# Designing a nanobody against a Methanosarcina core-binding domain protein

A tyrosine on a target helix offered a binder both an aromatic ring to lean on and a hydroxyl for hydrogen bonding. Around it lay prolines, valines and charged side chains. The target was a core-binding (CB) domain-containing protein from an unclassified Methanosarcina, possibly just one domain of it.

Target sequence: MKTIKEVLLEFLEEQKRDRSPRTYNDYENLVSLFEEYLDNCAFDDLYEEDQELYKEKHKNEQKEYCQIFDLAYIVPLDIEYFLGDYLINDFGGSATFVETSRQFFRKFLPWAYEIDYIDPEHYVELVEVVGGITK

Starting nanobody (VHH): EVQLVESGGGLVQAGGSLRLSCAASGSVSINSLMGWYRQAPGKQRVVVASIQGSGRARYSNSVKGRFTISRDNAKNTVYLQMNSLKPEDTAVYYCWLIDPNLDLYWGQGTQVTVSS

Predicted structure:
């Protein structure tokens, strides 16, 4: 099982070849911010058993959320709040950076689904947050 | 634009079988992901199965071994063969499609009722 951090790094390494240096730097910054968001904010949405696991790993192994959990622990609300609130209100990102961040997820999620890091129900839920049209 | 039309729902006794069809029309890419979800009265929708253009299928645990999803790319049609039906399978079944641009489409649904 690969952690959120490992999967995001794997995706960034694959994007390095295909993206302009500007776009790649934006993706690196976005990934850093998204990991920071998850590491600081995603704990509150966990069920009690997973909160205990987080506390154990954090205390005894010095691991953060993205070093403990896999992609199943990125829920639709994490992406929605990150794009719709955190990047705008806490980070102060430009509209262009927020849109680049949305496009990152639109490339990341199909990639993760194709290699089985995300199951179908989870994928449909995440697509509803980042997709272009829901009809 | 994509339109999805489901058919094949109905009333069946527990232990019986039904086959659902979903015809997709419009600008349908072979790279689109297609699948089924269901929603029972008062319950949240649940994804039942998905199938890639290659024919690779995935299932929720509640239907694994009982349901089979298949796809005819020449007809842009996805099928759900439902065997060993149980009363808890009673729901409206919706076809869905995610295209390569991540546009998500749903059909209008077909009712499946499993009586005990």
């Amino acid at each position: 099982m690969k952690t959120i951090k490992e999967v995001l790094l794997e995706f960034l390494e694959e994007q390095k070849r295909d993206r302009s240096p500007r776009t790649y730097n934006d993706y690196e910054n976005l990934v850093s911010l998204f990991e920071e968001y998850l590491d600081n904010c995603a704990f509150d949405d966990l069920y009690e058993e997973d909160q205990e696991l987080y506390k154990e790993k954090h205390k005894n192994e010095q691991k953060e959320y993205c070093q403990i959990f896999d992609l199943a622990y990125i829920v639709p609300l994490d992406i929605e709040y990150f794009l719709g609130d955190y990047l705008i209100n806490d980070f102060g990102g430009s509209a262009t950076f927020v849109e680049t961040s949305r496009q990152f997820f639109r490339k990341f999620l199909p990639w993760a689904y194709e290699i089985d890091y995300i199951d179908p129900e989870h994928y449909v839920e995440l697509v509803e947050v980042v997709g272009g049209i829901t009809k | 634009e994509v339109q999805l039309v489901e058919s094949g729902g109905g009333l069946v006794q527990a232990g019986g079988s039904l086959r659902l069809s979903c015809a997709a029309s419009g600008s349908v890419s072979i790279n689109s992901l297609m699948g089924w979800y269901r929603q029972a009265p008062g319950k949240q929708r649940v994804v039942v199965a998905s199938i890639q253009g290659s024919g690779r299928a995935r299932y929720s645990n509640s239907v694994k071994g009982r349901f089979t999803i298949s796809r005819d790319n020449a007809k842009n049609t996805v099928y759900l063969q439902m065997n060993s039906l149980k009363p808890e399978d009673t729901a409206v079944y919706y076809c869905w499609l995610i295209d390569p641009n991540l546009d998500l489409y749903w059909g209008q649904g077909t009712q499946v009722t499993v009586s005990s």

All structures and binding changes described here were computed by modelling, and none was measured in the lab. Residues are numbered sequentially along each chain, without an antibody numbering scheme.

In the starting model, the nanobody's CDR1 and CDR2 loops met that tyrosine, target Tyr113, while CDR3 and the framework reached toward target Val124 and the C-terminal tail. Each trial added one mutation to the baseline, the best design up to that point.

## 1. p.Asp103Met

Binder Asp103, in CDR3, hydrogen-bonded to the backbone of target Ile133. With methionine in its place, predicted affinity decreased.

Met103 lay against target Gly132 and Thr134, and binder Tyr105 moved from target Lys135 to Thr134. A methionine side chain cannot reproduce a carboxylate's hydrogen bonding, and the new packing apparently did not compensate.

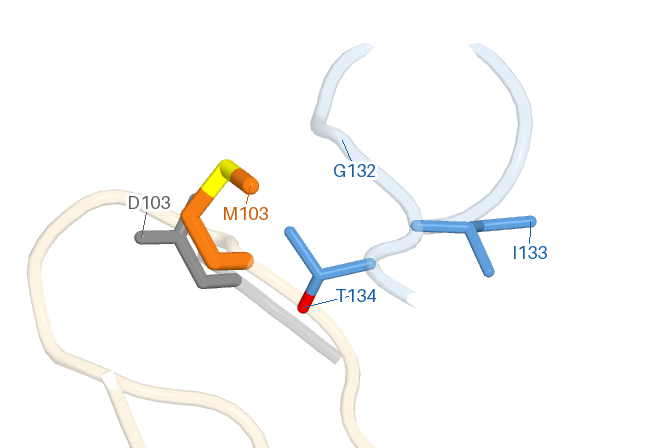
The p.Asp103Met site, with the old side chain in gray, the new one in orange and target Gly132, Ile133 and Thr134 in blue. The close-ups each come from a single predicted structure, whose polar contacts are dashed; the discussion ignores those that don't recur across predictions.

## 2. p.Asp103Phe

The same aspartate, with its bond to target Ile133, was next exchanged for phenylalanine. This variant scored far below the baseline.

The model could not place it reliably on the target. A rigid, nonpolar ring probably suited the tail's polar backbone even less than flexible methionine had.

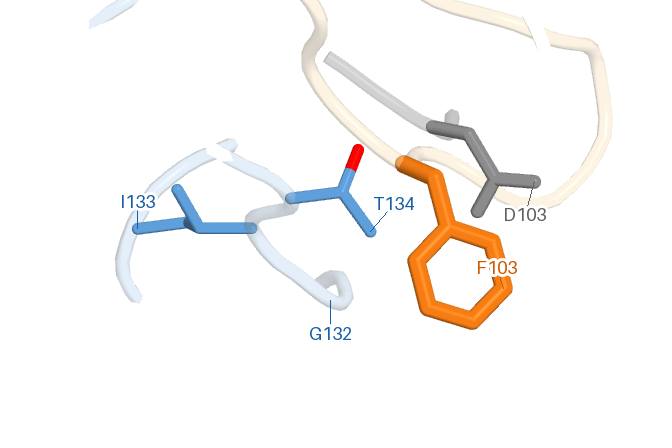
The p.Asp103Phe mutation beside target Gly132, Ile133 and Thr134.

## 3. p.Ser50Arg

Binder Ser50, in CDR2, hydrogen-bonded to target Tyr113 and sat against Pro120. Arginine here ranked far worse.

No dependable binding arrangement emerged. Serine is very small, and a long, charged side chain may have found no room between the two target rings.

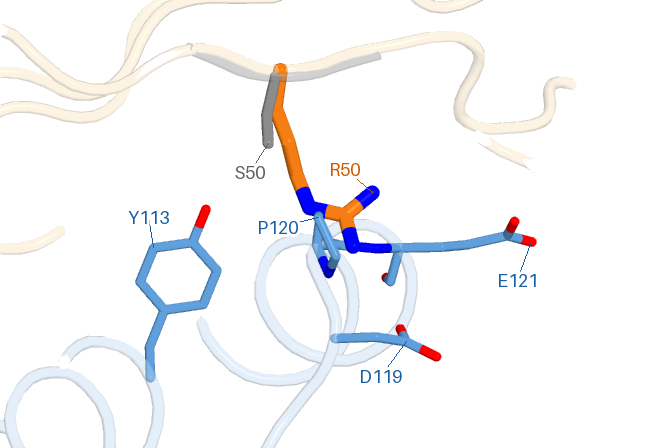
The p.Ser50Arg variant laid onto the baseline pose, with target Tyr113, Asp119, Pro120 and Glu121.

## 4. p.Asn101Asp

Binder Asn101, in CDR3, only grazed target Gly132. Changing it to aspartate left predicted affinity about the same, and the baseline was retained.

Asp101 merely brushed target Arg106, while binder Tyr105 lost contact with target Lys135. The side chain was probably too peripheral for its new charge to matter.

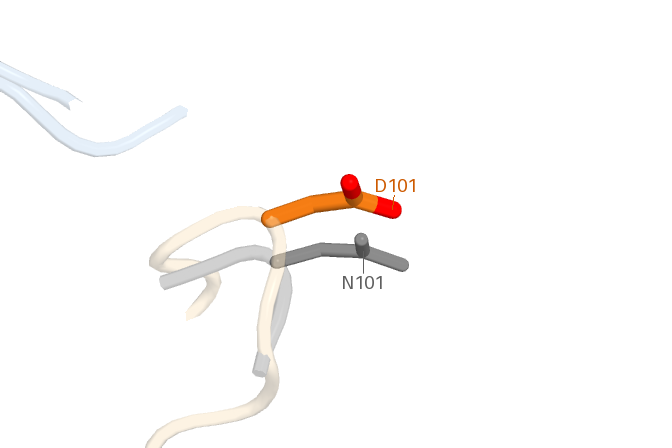
The p.Asn101Asp mutation, with no target residue close enough to be drawn.

## 5. p.Gln52Arg

In CDR2, binder Gln52 formed a hydrogen bond with target Glu114. Its replacement by arginine underperformed badly in silico.

The variant's placement was uncertain. Arginine can pair with glutamate, but complementary charges need suitable geometry, which the longer side chain may have lacked.

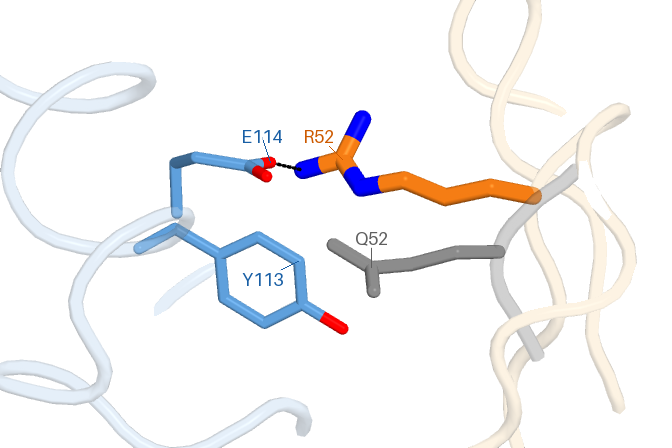
The p.Gln52Arg mutation near target Tyr113 and Glu114.

## 6. p.Leu33Asn

Binder Leu33, in CDR1, rested against target Tyr113 and Tyr123. The asparagine variant came out ahead in the prediction and became the baseline.

Asn33 still touched Tyr113, but the Tyr123 contact disappeared, as did the hydrogen bond from binder Gln52 to target Glu114. These losses did not explain the gain. Possibly a polar amide suited the surroundings better than leucine.

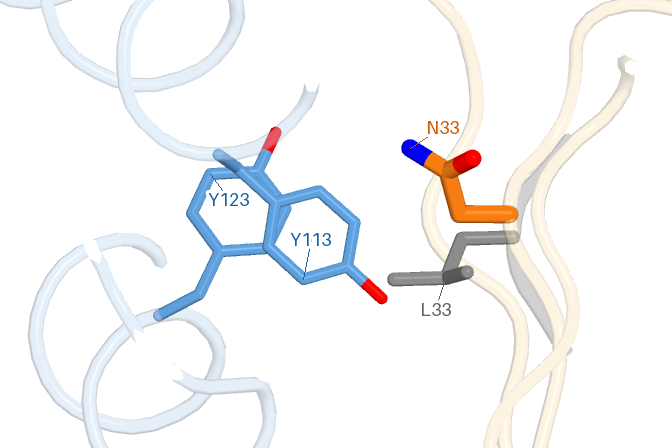
The p.Leu33Asn mutation with target Tyr113 and Tyr123.

## 7. p.Arg58Tyr

In the new baseline, binder Arg58 of CDR2 formed a salt bridge with target Asp116 and touched Pro120. With tyrosine there, predicted affinity increased, and this mutation was carried forward alongside Asn33.

Tyr58 gave up the salt bridge but stayed against Pro120. Aromatic rings often stack well on proline, which may account for the gain. Other contacts changed too: binder Gln52 bonded to the backbone of target Glu114, binder Asp103 traded target Ile133 for a salt bridge with Lys135, and binder Leu102 lost a backbone bond to target Gly132.

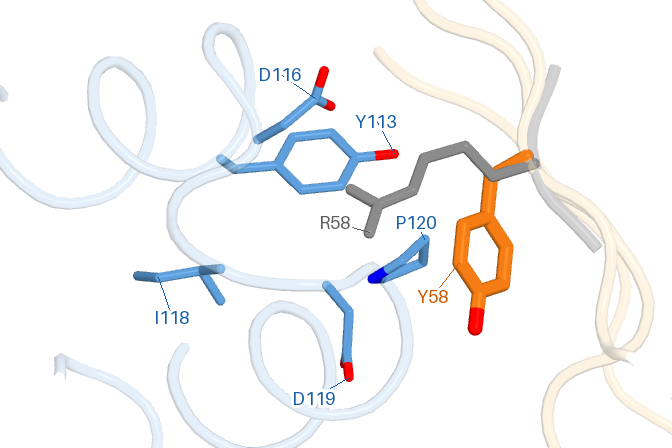
The p.Arg58Tyr mutation among target Tyr113, Asp116, Ile118, Asp119 and Pro120.

## 8. p.Ile98Val

Binder Ile98, in CDR3, nestled against target Tyr123, Val124 and Val127. Shortening it to valine put the design far behind in the prediction.

Val98 no longer reached Val124, and binder Gln52 lost its bond to the backbone of target Glu114. Removing just one carbon probably left this hydrophobic patch underfilled.

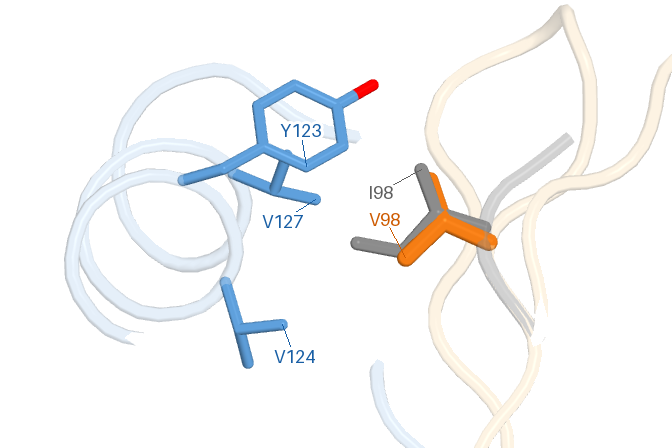
The p.Ile98Val mutation facing target Tyr123, Val124 and Val127.

## 9. p.Tyr58Asp

Binder Tyr58, which lay against target Pro120, was changed to aspartate. The result ranked worse than the baseline.

Asp58 still touched the proline but brought a negative charge close to target Asp116. Repulsion and the missing ring were plausible causes. New hydrogen bonds formed to target Glu121 and Ile133, while the links from binder Gln52 to target Glu114 and binder Asp103 to target Lys135 broke.

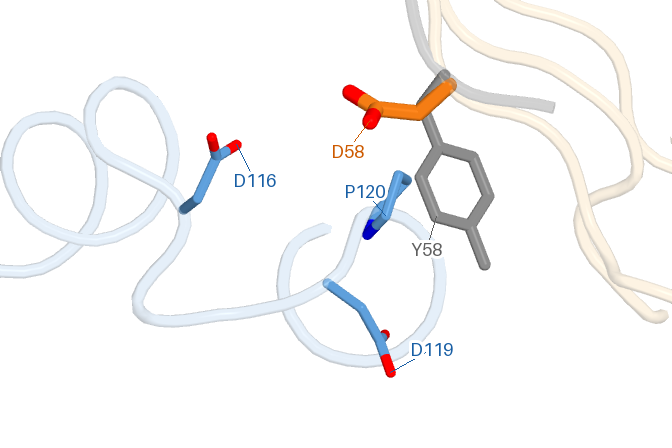
The p.Tyr58Asp mutation near target Asp116, Asp119 and Pro120.

## 10. p.Asp103Trp

Binder Asp103, now salt-bridged to target Lys135, was replaced by tryptophan. Predicted affinity decreased sharply.

Trp103 spread over target Gly132, Ile133 and Thr134 without the charge pair, and the bond from binder Gln52 to target Glu114 was lost. Together with methionine and phenylalanine, this suggested that hydrophobic bulk was a poor substitute for a polar partner at the tail.

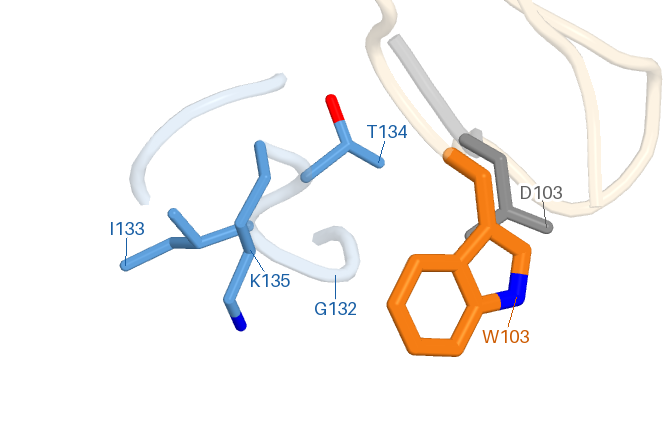
The p.Asp103Trp mutation along target Gly132, Ile133, Thr134 and Lys135.

## 11. p.Gln52Leu

Binder Gln52 leaned on target Glu114 and hydrogen-bonded to its backbone. Leucine at this position scored far below the baseline.

The model found no convincing complex. Leucine's side chain cannot hydrogen-bond, and since arginine had also fared poorly, the site seemed to prefer a neutral polar group with glutamine's reach.

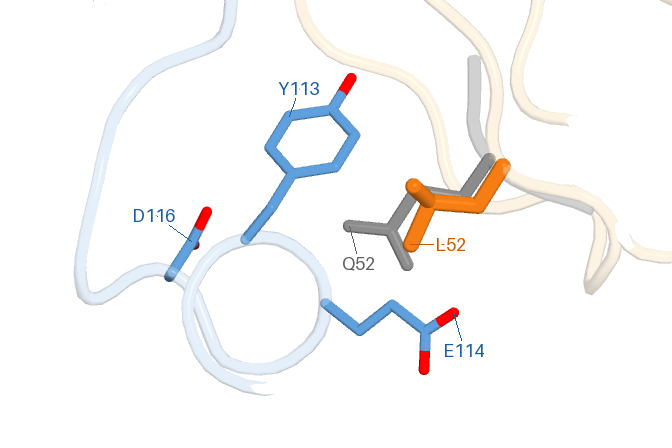
The p.Gln52Leu mutation with target Tyr113, Glu114 and Asp116.

## 12. p.Leu104Arg

Binder Leu104, in CDR3, lay alongside target Glu128. The arginine variant underperformed by a wide margin in silico.

Its docking was too uncertain to interpret. Despite the acidic neighbor, leucine may have been supplying nonpolar packing or supporting the loop's shape in a way arginine could not.

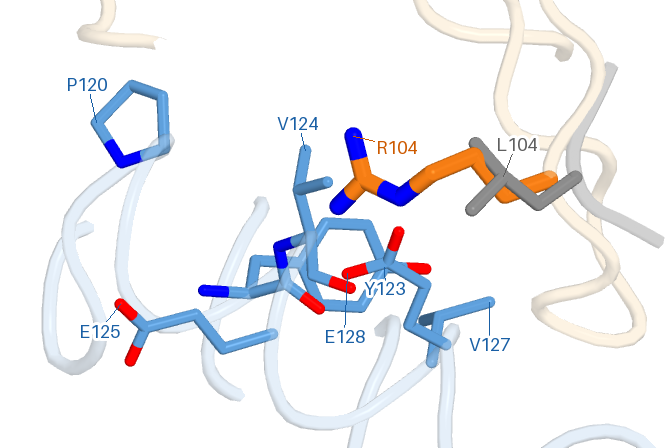
The p.Leu104Arg variant laid onto the baseline pose, with target residues including Tyr123, Val124, Val127 and Glu128.

## 13. p.Ser50Val

Valine was substituted for binder Ser50, which still bonded to target Tyr113 and touched Pro120. The design ranked far worse.

No reliable pose was obtained. Valine removed the hydroxyl and added a branch, so even a modest enlargement may have crowded the site while leaving the tyrosine without its partner.

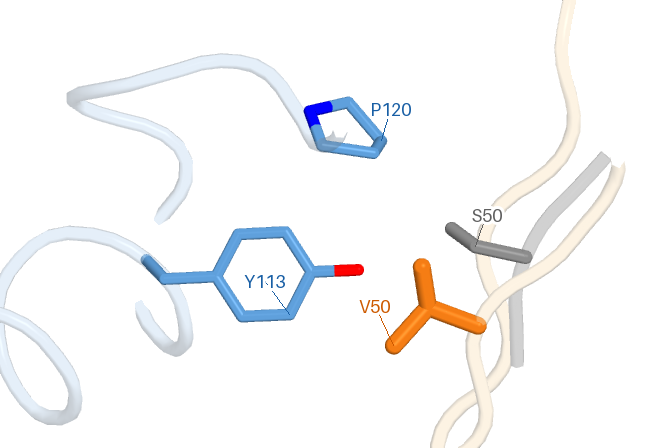
The p.Ser50Val mutation next to target Tyr113 and Pro120.

## 14. p.Leu102Thr

Binder Leu102, in CDR3, contacted target Arg106, Pro110 and Val127. Threonine brought a large decrease in predicted affinity.

Thr102 no longer touched Pro110, so the shorter, more polar side chain probably covered this surface less well. Binder Asp103 switched from target Lys135 to Arg106, and binder Gln52 lost its bond to target Glu114. A salt bridge gained between binder Arg45 and target Glu128 did not make up the difference.

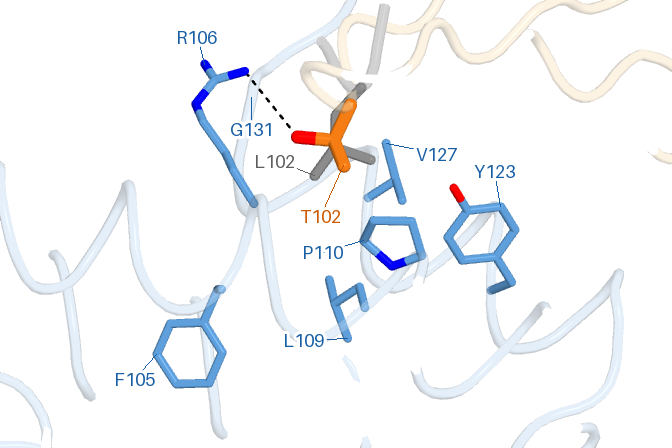
The p.Leu102Thr mutation with target residues including Arg106, Pro110 and Val127.

## 15. p.Ser50Trp

Binder Ser50, the hydrogen-bond partner of target Tyr113, was changed to tryptophan. This variant came out far behind in the prediction.

The model could not settle on a trustworthy arrangement. As with arginine and valine, crowding near target Tyr113 and Pro120 was a likely cause.

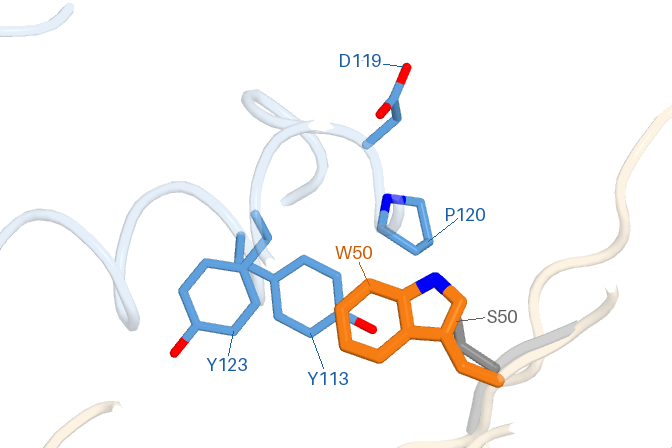
The p.Ser50Trp variant laid onto the baseline pose, with target Tyr113, Asp119, Pro120 and Tyr123.

## 16. p.Ser50Asp

Aspartate was tried in place of the same serine, against target Tyr113 and Pro120. It scored far below the baseline.

Asp50 kept both interactions, so its own contacts did not explain the drop. Enclosing a charge near an acidic surface may have been costly. Elsewhere, binder Leu104 gained contacts with the target's tail, while binder Gln52 and Asp103 lost their links to target Glu114 and Lys135. Across all the substitutions here, serine's small, neutral hydroxyl appeared to fit best.

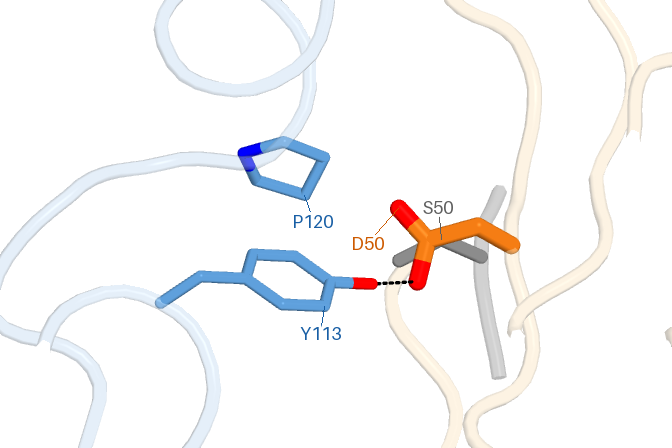
The p.Ser50Asp mutation beside target Tyr113 and Pro120.

## 17. p.Tyr58Gly

Changing binder Tyr58 to glycine removed the ring that rested on target Pro120. Predicted affinity decreased steeply.

Gly58 made no lasting target contact, and the nanobody shifted, loosening other contacts with target Glu114, Val127 and Lys135. Arginine, tyrosine and aspartate had all touched Pro120, so that contact probably helped hold the nanobody's orientation.

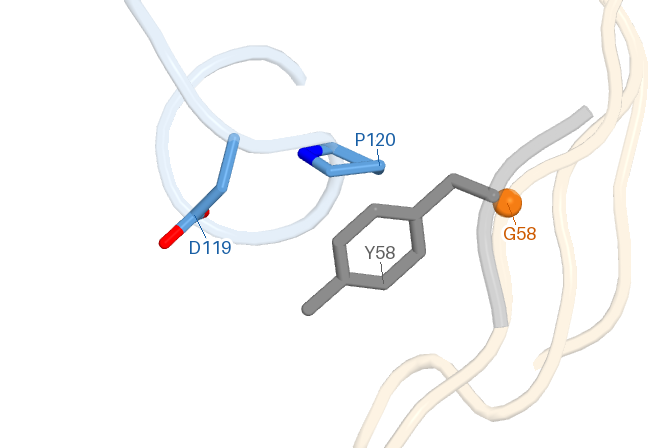
The p.Tyr58Gly mutation near target Asp119 and Pro120.

## What this target wants from a binder

The best design carried p.Leu33Asn and p.Arg58Tyr. It ranked far better than the start, with a confidently predicted interface.

Final nanobody: EVQLVESGGGLVQAGGSLRLSCAASGSVSINSNMGWYRQAPGKQRVVVASIQGSGRAYYSNSVKGRFTISRDNAKNTVYLQMNSLKPEDTAVYYCWLIDPNLDLYWGQGTQVTVSS

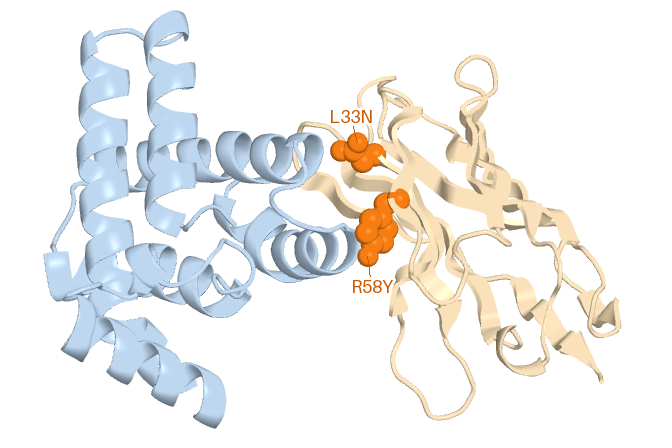
The final complex, with the target in pale blue, the binder in pale orange and the mutated side chains, Asn33 and Tyr58, as orange spheres.

Around target Tyr113 and Glu114, the predictions favored neutral polar side chains: binder Ser50, Gln52 and Asn33, the last of which also hydrogen-bonded to Glu114 in the final model. Against target Pro120, they favored an aromatic ring at binder position 58. Binder Arg56 supplied a salt bridge to target Asp116, although it was never varied.

In CDR3, they favored full-sized aliphatic residues: Ile98 on target Tyr123, Val124 and Val127, Leu102 on target Arg106, Pro110 and Val127, and Leu104 beside target Glu128. Aspartate was preferred at binder position 103, opposite target Lys135, while position 101 accepted asparagine or aspartate.

The predictions disfavored bulk or charge at binder position 50, shorter side chains at 98 and 102, hydrophobic residues at 103, leucine at 52, and aspartate or glycine at 58. They also disfavored arginine at 52 and 104, despite the nearby target glutamates.